The target is a minor capsid protein from Bacillaceae, possibly a single domain of it. The site is a stretch of β-strands and their neighboring loops, with hydrophobic and polar side chains close together.

Target sequence: MRVMDLITFIRAEVPGQYYANKLPPTGEHVLASCASVTIHPGGTYDEWTGKREPSFQILVRGEPYGDPEAEARAYQIFSALQNRRDVQVGADSLSIIRPVGSAPFYIGADDNNQPIYSMNFNTIIRGGVL

The binder is a 124-residue nanobody. Both chains are numbered sequentially, without an antibody numbering scheme.

Starting nanobody: QVQLQESGGGLVQAGGSLRLSCAASGRTSSLSSVGWFRQAPGKEREFVATVLLSVDLNVYADFVKGRFTLSRDNAKNMVYLQMNSLKPEDTAVYYCGAASKVFSRESNSKVDYWGQGTQVTVSS

Here is the predicted structure of the unmutated complex.
């Protein structure tokens, strides 16, 4: 699964600024309020079925001291993605997107007092050609 | 395998400073985070601060309030916690923790690798 395809899918559900693998510093071209998407190789590759089980993380950043708005955006994204079944992400057919935990998680604040929320999902990518 | 070794703990008076170091060795390229946790006697281990390696971001618990600062030396696989304006309530064993999985409520309880801890004691 390619991260830009996943971002395209997520952004269609919840519009906003999304970055692959990074939360760039806030500046003229980068809003404080944005999100990052990072794909981690999941557990083992299933040689028997060809299934892949990557996980991905979304980090939501808010304005300095803007915790309520950042939380609300994190919940919008979480609600749009939790327990999705049979979705197409680029060339990959995902049988499920399953959340880790029941809600977005407040990690803390960055060096600029920008709040950071985390949400995590396990996926199952359908193996083989049907 | 990843191995973590903490150093820099000790006894300090209130208002003083300490710098904790965490040396990581082994298969460190698989890590998504390296950070600091603490445990006072009779209390649960609590999050202090972490580096989210995938996004190169320092994140701090709210109680830090700018008193603690993370830094790192990638060439040496070192993560540092500079602790300033120390208070008696900062007295705890400080643990370096690392994870290959992404942080969440469940992931914080699933730190994959722990160091042995270093004692920090802040006297009034």
């Amino acid at each position: 699964m390619r991260v830009m395809d996943l971002i395209t899918f997520i952004r269609a559900e919840v519009p906003g600024q999304y970055y692959a693998n990074k939360l760039p510093p806030t500046g003229e071209h980068v809003l404080a309020s944005c999100a990052s998407v990072t794909i981690h190789p999941g557990g083992t590759y299933d040689e028997w079925t060809g299934k892949r089980e990557p996980s991905f993380q979304i980090l939501v950043r808010g304005e300095p001291y803007g915790d309520p708005e950042a939380e609300a955006r994190a919940y919008q994204i979480f609600s749009a993605l939790q327990n999705r079944r049979d979705v197409q992400v680029g060339a990959d057919s995902l049988s499920i997107i399953r959340p880790v935990g029941s809600a977005p998680f407040y990690i803390g604040a960055d060096d600029n007092n920008q709040p950071i929320y985390s949400m995590n999902f396990n996926t199952i990518i359908r193996g083989g050609v049907l | 395998q990843v191995q973590l070794q903490e150093s820099g703990g000790g006894l300090v008076q209130a208002g003083g400073s300490l710098r904790l170091s965490c040396a990581a060795s082994g298969r460190t390229s698989s890590l998504s985070s390296v950070g600091w946790f603490r445990q006072a006697p009779g209390k649960e281990r609590e999050f202090v601060a972490t580096v989210l390696l995938s996004v190169d971001l320092n994140v701090y618990a709210d109680f830090v309030k700018g008193r603690f600062t993370l830094s790192r030396d990638n060439a040496k696989n070192m993560v540092y916690l500079q602790m300033n304006s120390l208070k008696p309530e900062d007295t705890a064993v400080y643990y370096c923790g690392a994870a290959s999985k992404v942080f969440s409520r469940e992931s914080n309880s699933k730190v994959d690798y722990w160091g042995q801890g270093t004692q920090v004691t802040v006297s009034s």

All structures and binding effects here are computed, and none has been tested experimentally.

At the start, the binder's CDR2 sets V55 against target K22 and L59, L57 against target D110 and I116, and V59 against target I107, G108 and I116. In the framework, F47 touches target I107, D62 hydrogen bonds to target Y106, and Y60 pairs backbones with target A109 while hydrogen bonding to D111. In CDR3, V102 rests on target Q57 and R105 on target F105. This is the first working design, to which swaps are applied until a higher-ranked design replaces it.

S104→L, in CDR3, gives a poorer predicted binder. The serine only grazes target F105, S118 and N120, and leucine finds no lasting partner. Binder F47 also loses target I107, and binder L57 loses target D110, so the added bulk may disturb how the nanobody sits.

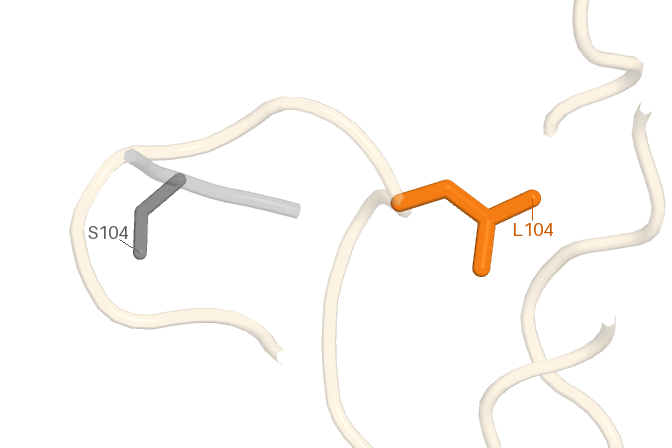
S104→L with the old binder overlaid on the new pose, old side chain gray and new orange; target residues, blue in these close-ups, are too distant to appear. Only one of the repeated predictions is pictured each time, with dashes for its possible hydrogen bonds; some don't hold up in repeat predictions, and the text doesn't count them.

K110→R, also in CDR3, leaves the score essentially unchanged. Neither positively charged side chain holds a target contact. The pose shifts, bringing binder R105 near the like charge of target R98 and taking binder L57 off target D110. The working design keeps its lysine.

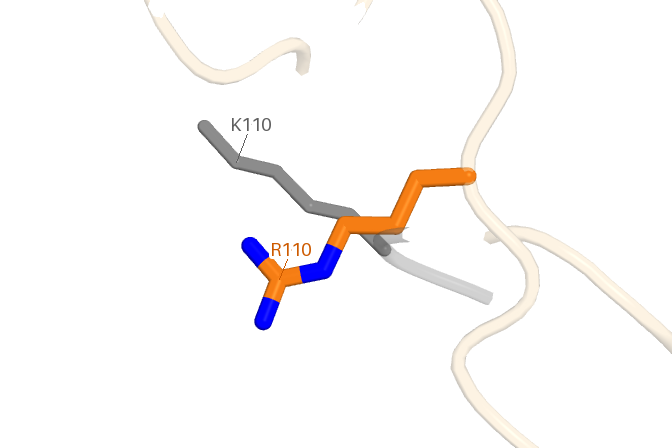
K110→R, with no target residue near enough to draw.

S54→L + V59→L + S104→E is expected to be a much weaker binder. The serines, in CDR2 and CDR3, have only glancing contacts, whereas V59 lies on target I107, G108 and I116. A longer leucine might crowd that patch, but the model cannot place this design reliably, and the swaps cannot be judged separately.

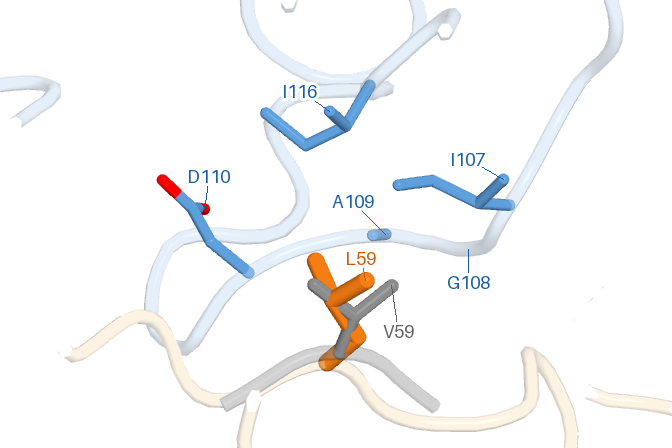
V59→L beside target I107, G108, A109, D110 and I116.

V55→L is far inferior by the score. Valine at this CDR2 position touches target K22 and L59, while the leucine design has no dependable binding orientation. Even a swap between similar hydrophobic residues changes reach and branching, and the extra greasy bulk apparently does not suit this spot.

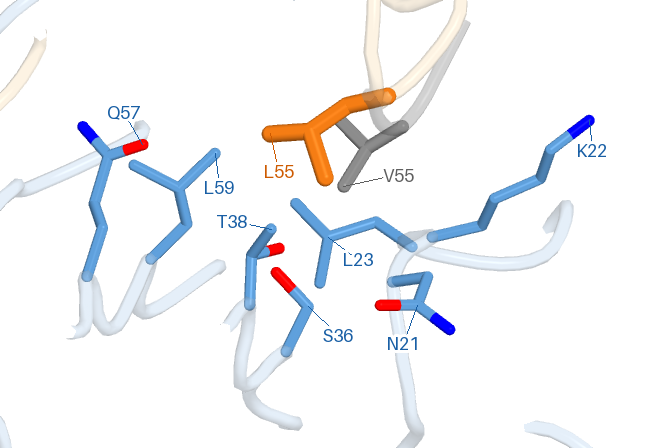
V55→L among target K22, L23, T38, Q57 and L59.

S54→H + L57→F + F103→N is computed to be strongly unfavorable. It puts rings into CDR2, one replacing the leucine on target D110 and I116, and removes a CDR3 ring that skims target Q57, S118 and N120. The resulting placement is too uncertain to show which change matters.

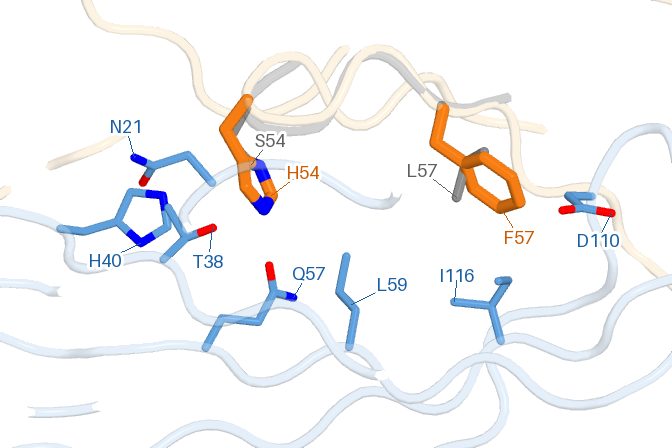
L57→F + S54→H overlaid on the earlier pose, near target N21, H40, D110 and I116.

L57→M makes a much poorer predicted binder. Methionine is hydrophobic too, but it is unbranched and more flexible, and with it the complex is no longer modeled convincingly. Since this swap stands alone, it suggests that leucine's shape matters against target D110 and I116.

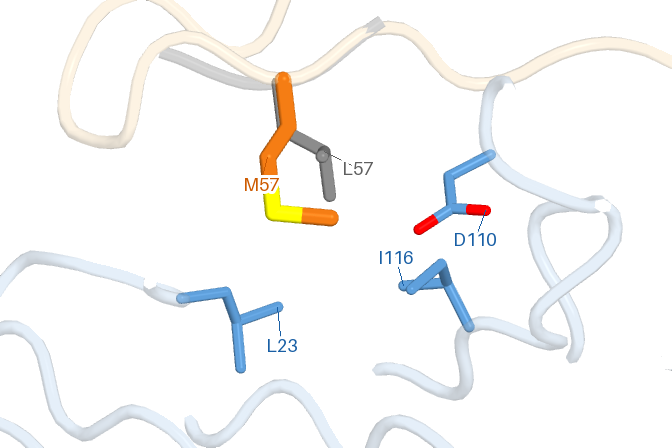
L57→M overlaid on the earlier pose, with target L23, D110 and I116.

With S54→H + V59→E + V102→I, the design is expected to bind far more weakly. Position 54 starts with just a brush against target N21, and the CDR3 swap enlarges the residue on target Q57. Glutamate at 59 would bring charge to the hydrophobic patch around target I107 and I116. That is a plausible cost, though no trustworthy pose emerges to confirm it.

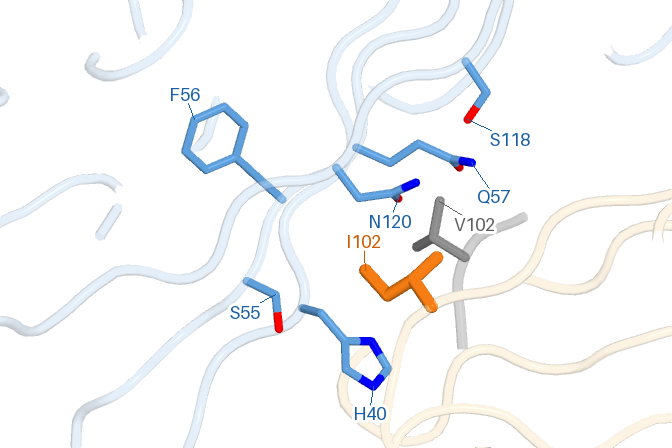
V102→I near target H40, S55, Q57, S118 and N120.

S32→G + N58→D + S104→G is greatly inferior by the score. S32 in CDR1 has no regular target partner, S104 hardly has one, and N58 in CDR2 sits lightly beside target A109, D110 and D111. Aspartate could be repelled by those acids, and glycines could loosen the loops. Both ideas remain guesses, as the nanobody finds no clear position.

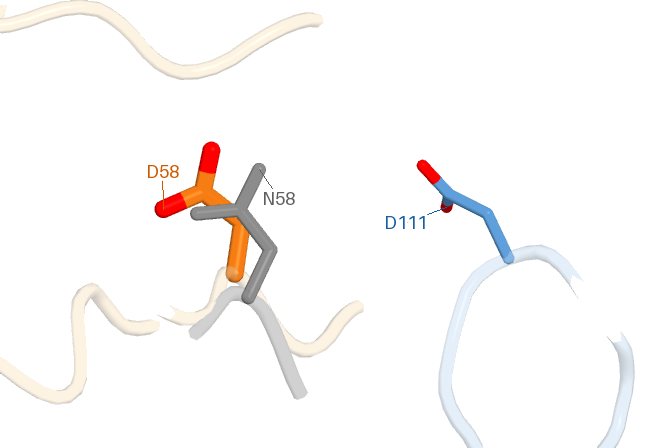
N58→D next to target D111.

L52→Y + L57→R + F103→L is a far poorer predicted binder. In CDR2, a large ring replaces a leucine that skims target L59 and I107, and a charged chain replaces the leucine on target D110 and I116. The lightly engaged CDR3 phenylalanine shrinks as well. With the docking uncertain, no single swap can be blamed.

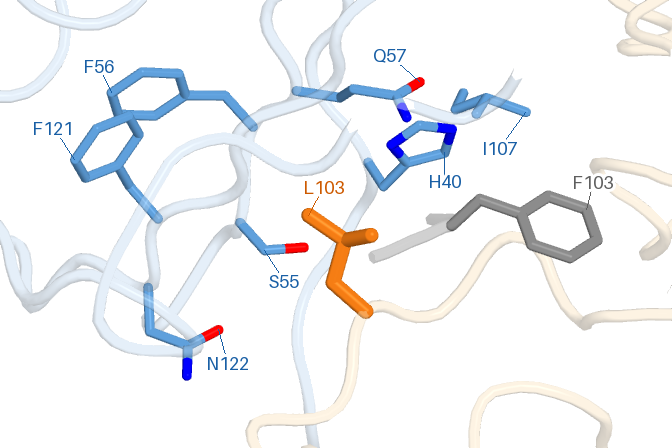
F103→L overlaid on the earlier pose, near target H40, S55, Q57 and N122.

V55→R + L57→R + R105→V is computed to be highly unfavorable. Two hydrophobic CDR2 contacts become long and positive, one beside the target's own positive K22, and CDR3 gives up the arginine lying on target F105. Repulsion and lost packing could both contribute, but the modeled arrangement is unreliable.

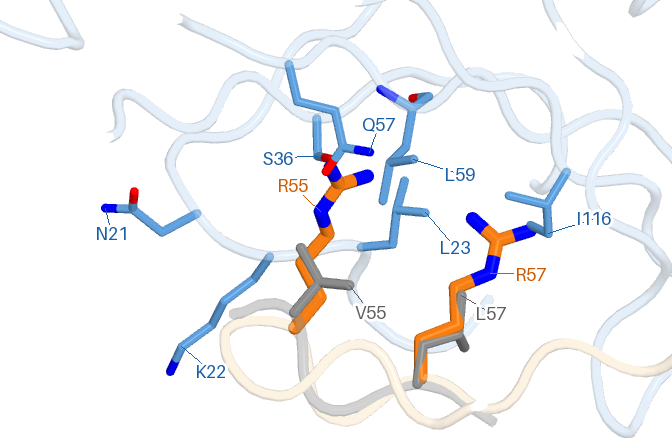
V55→R + L57→R overlaid on the earlier pose, with target K22, Q57, L59 and I116.

N58→F is expected to yield a much weaker binder. The asparagine makes only slight contact with target A109, D110 and D111, yet replacing it leaves no credible pose. A large nonpolar ring may be a poor neighbor for this acidic stretch.

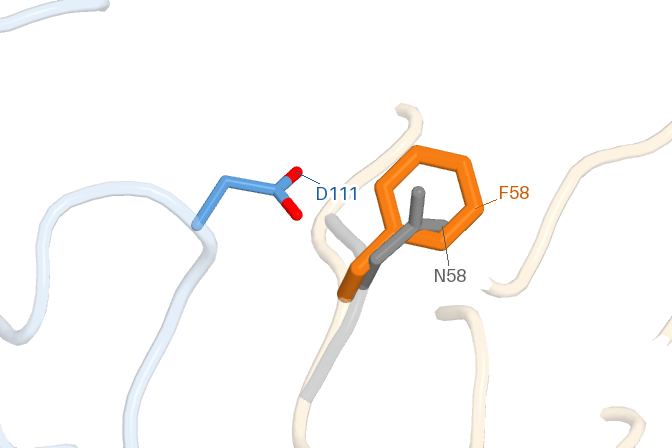
N58→F next to target D111.

V55→Q is far superior by the score. Glutamine keeps valine's contact with target L59, gives up the one with K22, and hydrogen bonds to target Q57. The pose shifts, so that binder V59 gains target A109 while binder L57 leaves target D110. The earlier leucine offered length without a polar tip, which suggests that the amide is what helps. This becomes the working design.

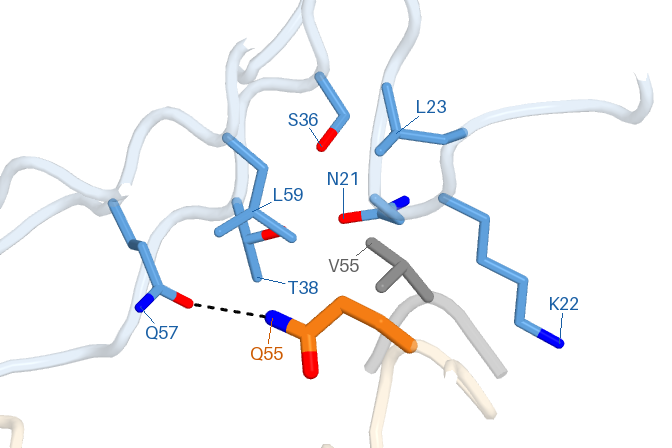
V55→Q among target K22, L23, T38, Q57 and L59.

L52→T + L57→V + E106→D gives a much poorer predicted binder. In the working design, L52 now rests on target L59 and L57 on target I116, while E106 in CDR3 just reaches target V100. All three side chains get shorter, and the model no longer settles on a placement. Loss of hydrophobic reach in CDR2 is a reasonable suspect.

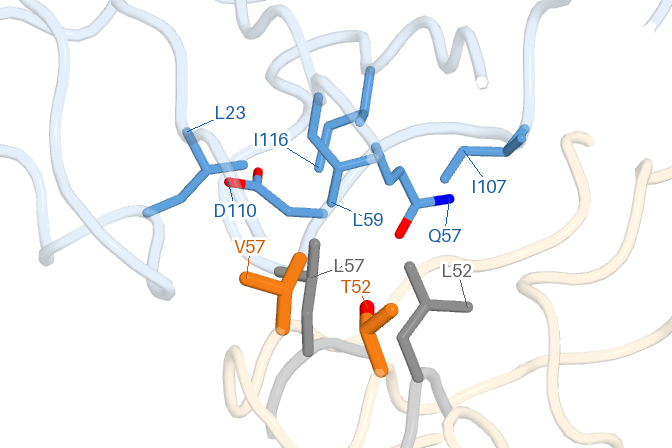
L57→V + L52→T near target L23, L59, I107 and I116.

L52→S is computed to be unfavorable. The small polar serine loses leucine's contact with target L59, and the pose moves. Binder N58 gains a hydrogen bond to target D111, but binder Q55 loses its bond to target Q57 and binder L57 comes off target I116. L52 seems to help position its CDR2 neighbors.

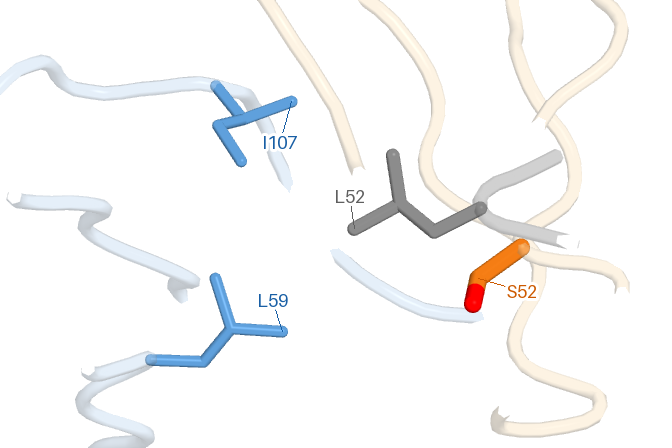
L52→S beside target L59 and I107.

S54→E + R105→W + K110→R is expected to be a stronger binder. Where S54 only brushed target K22, glutamate hydrogen bonds to target H40. R105, by now only skimming target V100 and N122, gives way to a tryptophan that lies against target H40, V100 and N120. It hydrogen bonds to target S55 and, through its backbone, to N122. A broad ring with a polar NH is a natural fit for such a mixed surface.

Binder R110 makes no steady target contact. Elsewhere, binder Q55 gains a hydrogen bond to target T38, binder N58 gains one to target D111, and binder N108 settles on target F105. The contacts point toward E54 and W105, although this comparison cannot divide the credit. All three swaps enter the working design.

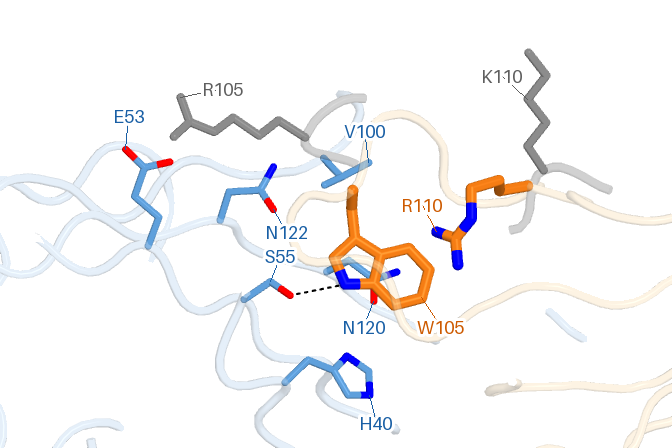
R105→W + K110→R, with target H40, E53, S55, V100, N120 and N122.

F103→I + S104→G + N108→L, all in CDR3, is far inferior by the score. Isoleucine preserves the contact with target G42 and G43, and position 104 remains marginal. The clearest change is at 108, where asparagine touches target F105 and hydrogen bonds to target N120 and the V100 backbone. Leucine cannot make those side-chain bonds and meets target I107 instead, while binder Q55 loses target T38. The lost polar contacts may explain the drop, though the other swaps could share in it.

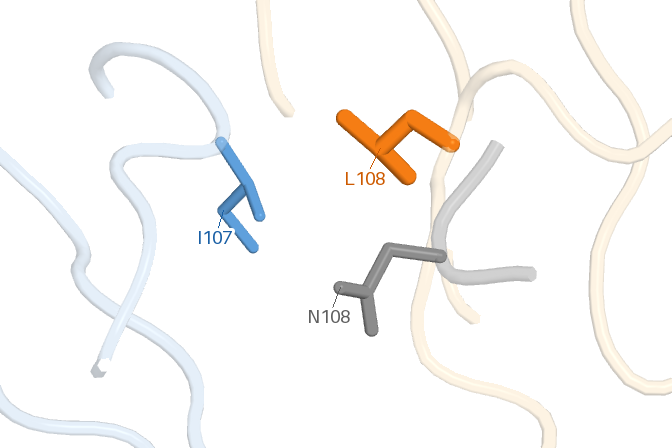
N108→L near target I107, with the old binder overlaid on the new pose.

W105→N makes a poorer predicted binder. Asparagine merely grazes target V100, giving up the packing on target H40 and N120 and the hydrogen bonds to target S55 and N122. This isolated swap supports a contribution from tryptophan that a small polar residue cannot supply.

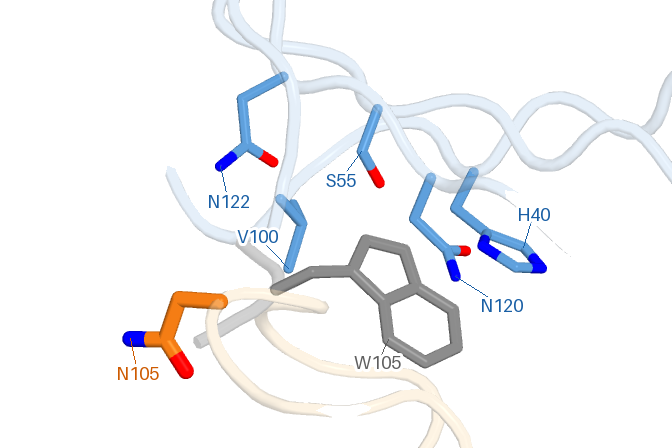
W105→N among target H40, S55, V100, N120 and N122.

L52→V is computed to be very unfavorable. Valine loses target L59, and the pose shifts. Binder Q55 trades its bonds with target T38 and Q57 for bonds to target S36 and the L23 backbone, plus contact with K22, and binder L57 leaves target I116. Taken with the serine result, this suggests that position 52 needs leucine's reach, and that hydrophobicity alone is insufficient.

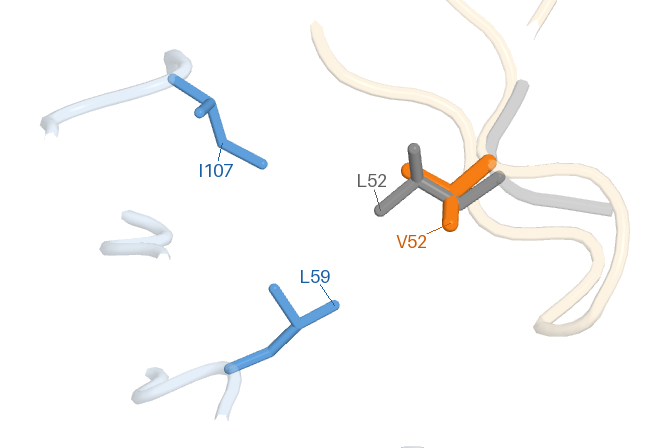
L52→V beside target L59 and I107.

The best design overall carries S54→E + V55→Q + R105→W + K110→R. It is a far better predicted binder than the start, and its interface is modeled with confidence.

Final nanobody: QVQLQESGGGLVQAGGSLRLSCAASGRTSSLSSVGWFRQAPGKEREFVATVLLEQDLNVYADFVKGRFTLSRDNAKNMVYLQMNSLKPEDTAVYYCGAASKVFSWESNSRVDYWGQGTQVTVSS

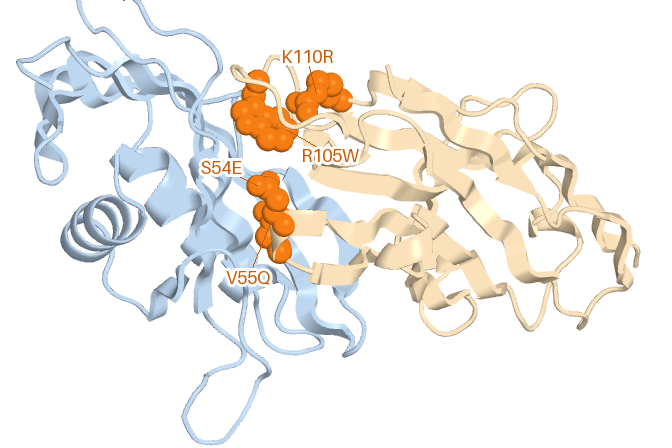
The final complex, with the target pale blue, the binder pale orange and the side chains changed from the start as orange spheres.

Against this target, the predictions favor a CDR2 that combines well-fitted hydrophobic residues with polar partners. Binder L52 and L57 cover target L59 and I116, and binder V59 covers target I107 and G108. The clearest single gain comes from glutamine at binder position 55, whose amide reaches target T38 and Q57. Binder E54 and N58 bond to target H40 and D111, though the benefit of E54 is never isolated. Framework F47, Y60 and D62, never varied, hold the target stretch from Y106 to D111.

In CDR3, the models favor a large aromatic residue that can hydrogen bond at binder position 105, facing target H40, S55, V100 and N120. With less certainty, they favor an amide at binder 108, while binder F103 covers target G42 and G43. Lysine or arginine at binder 110 appears to matter little. The changes to avoid, by these predictions, are shortening L52, replacing L57 even with methionine, shrinking W105 to asparagine, and adding hydrophobic bulk at binder positions 55, 58 or 104.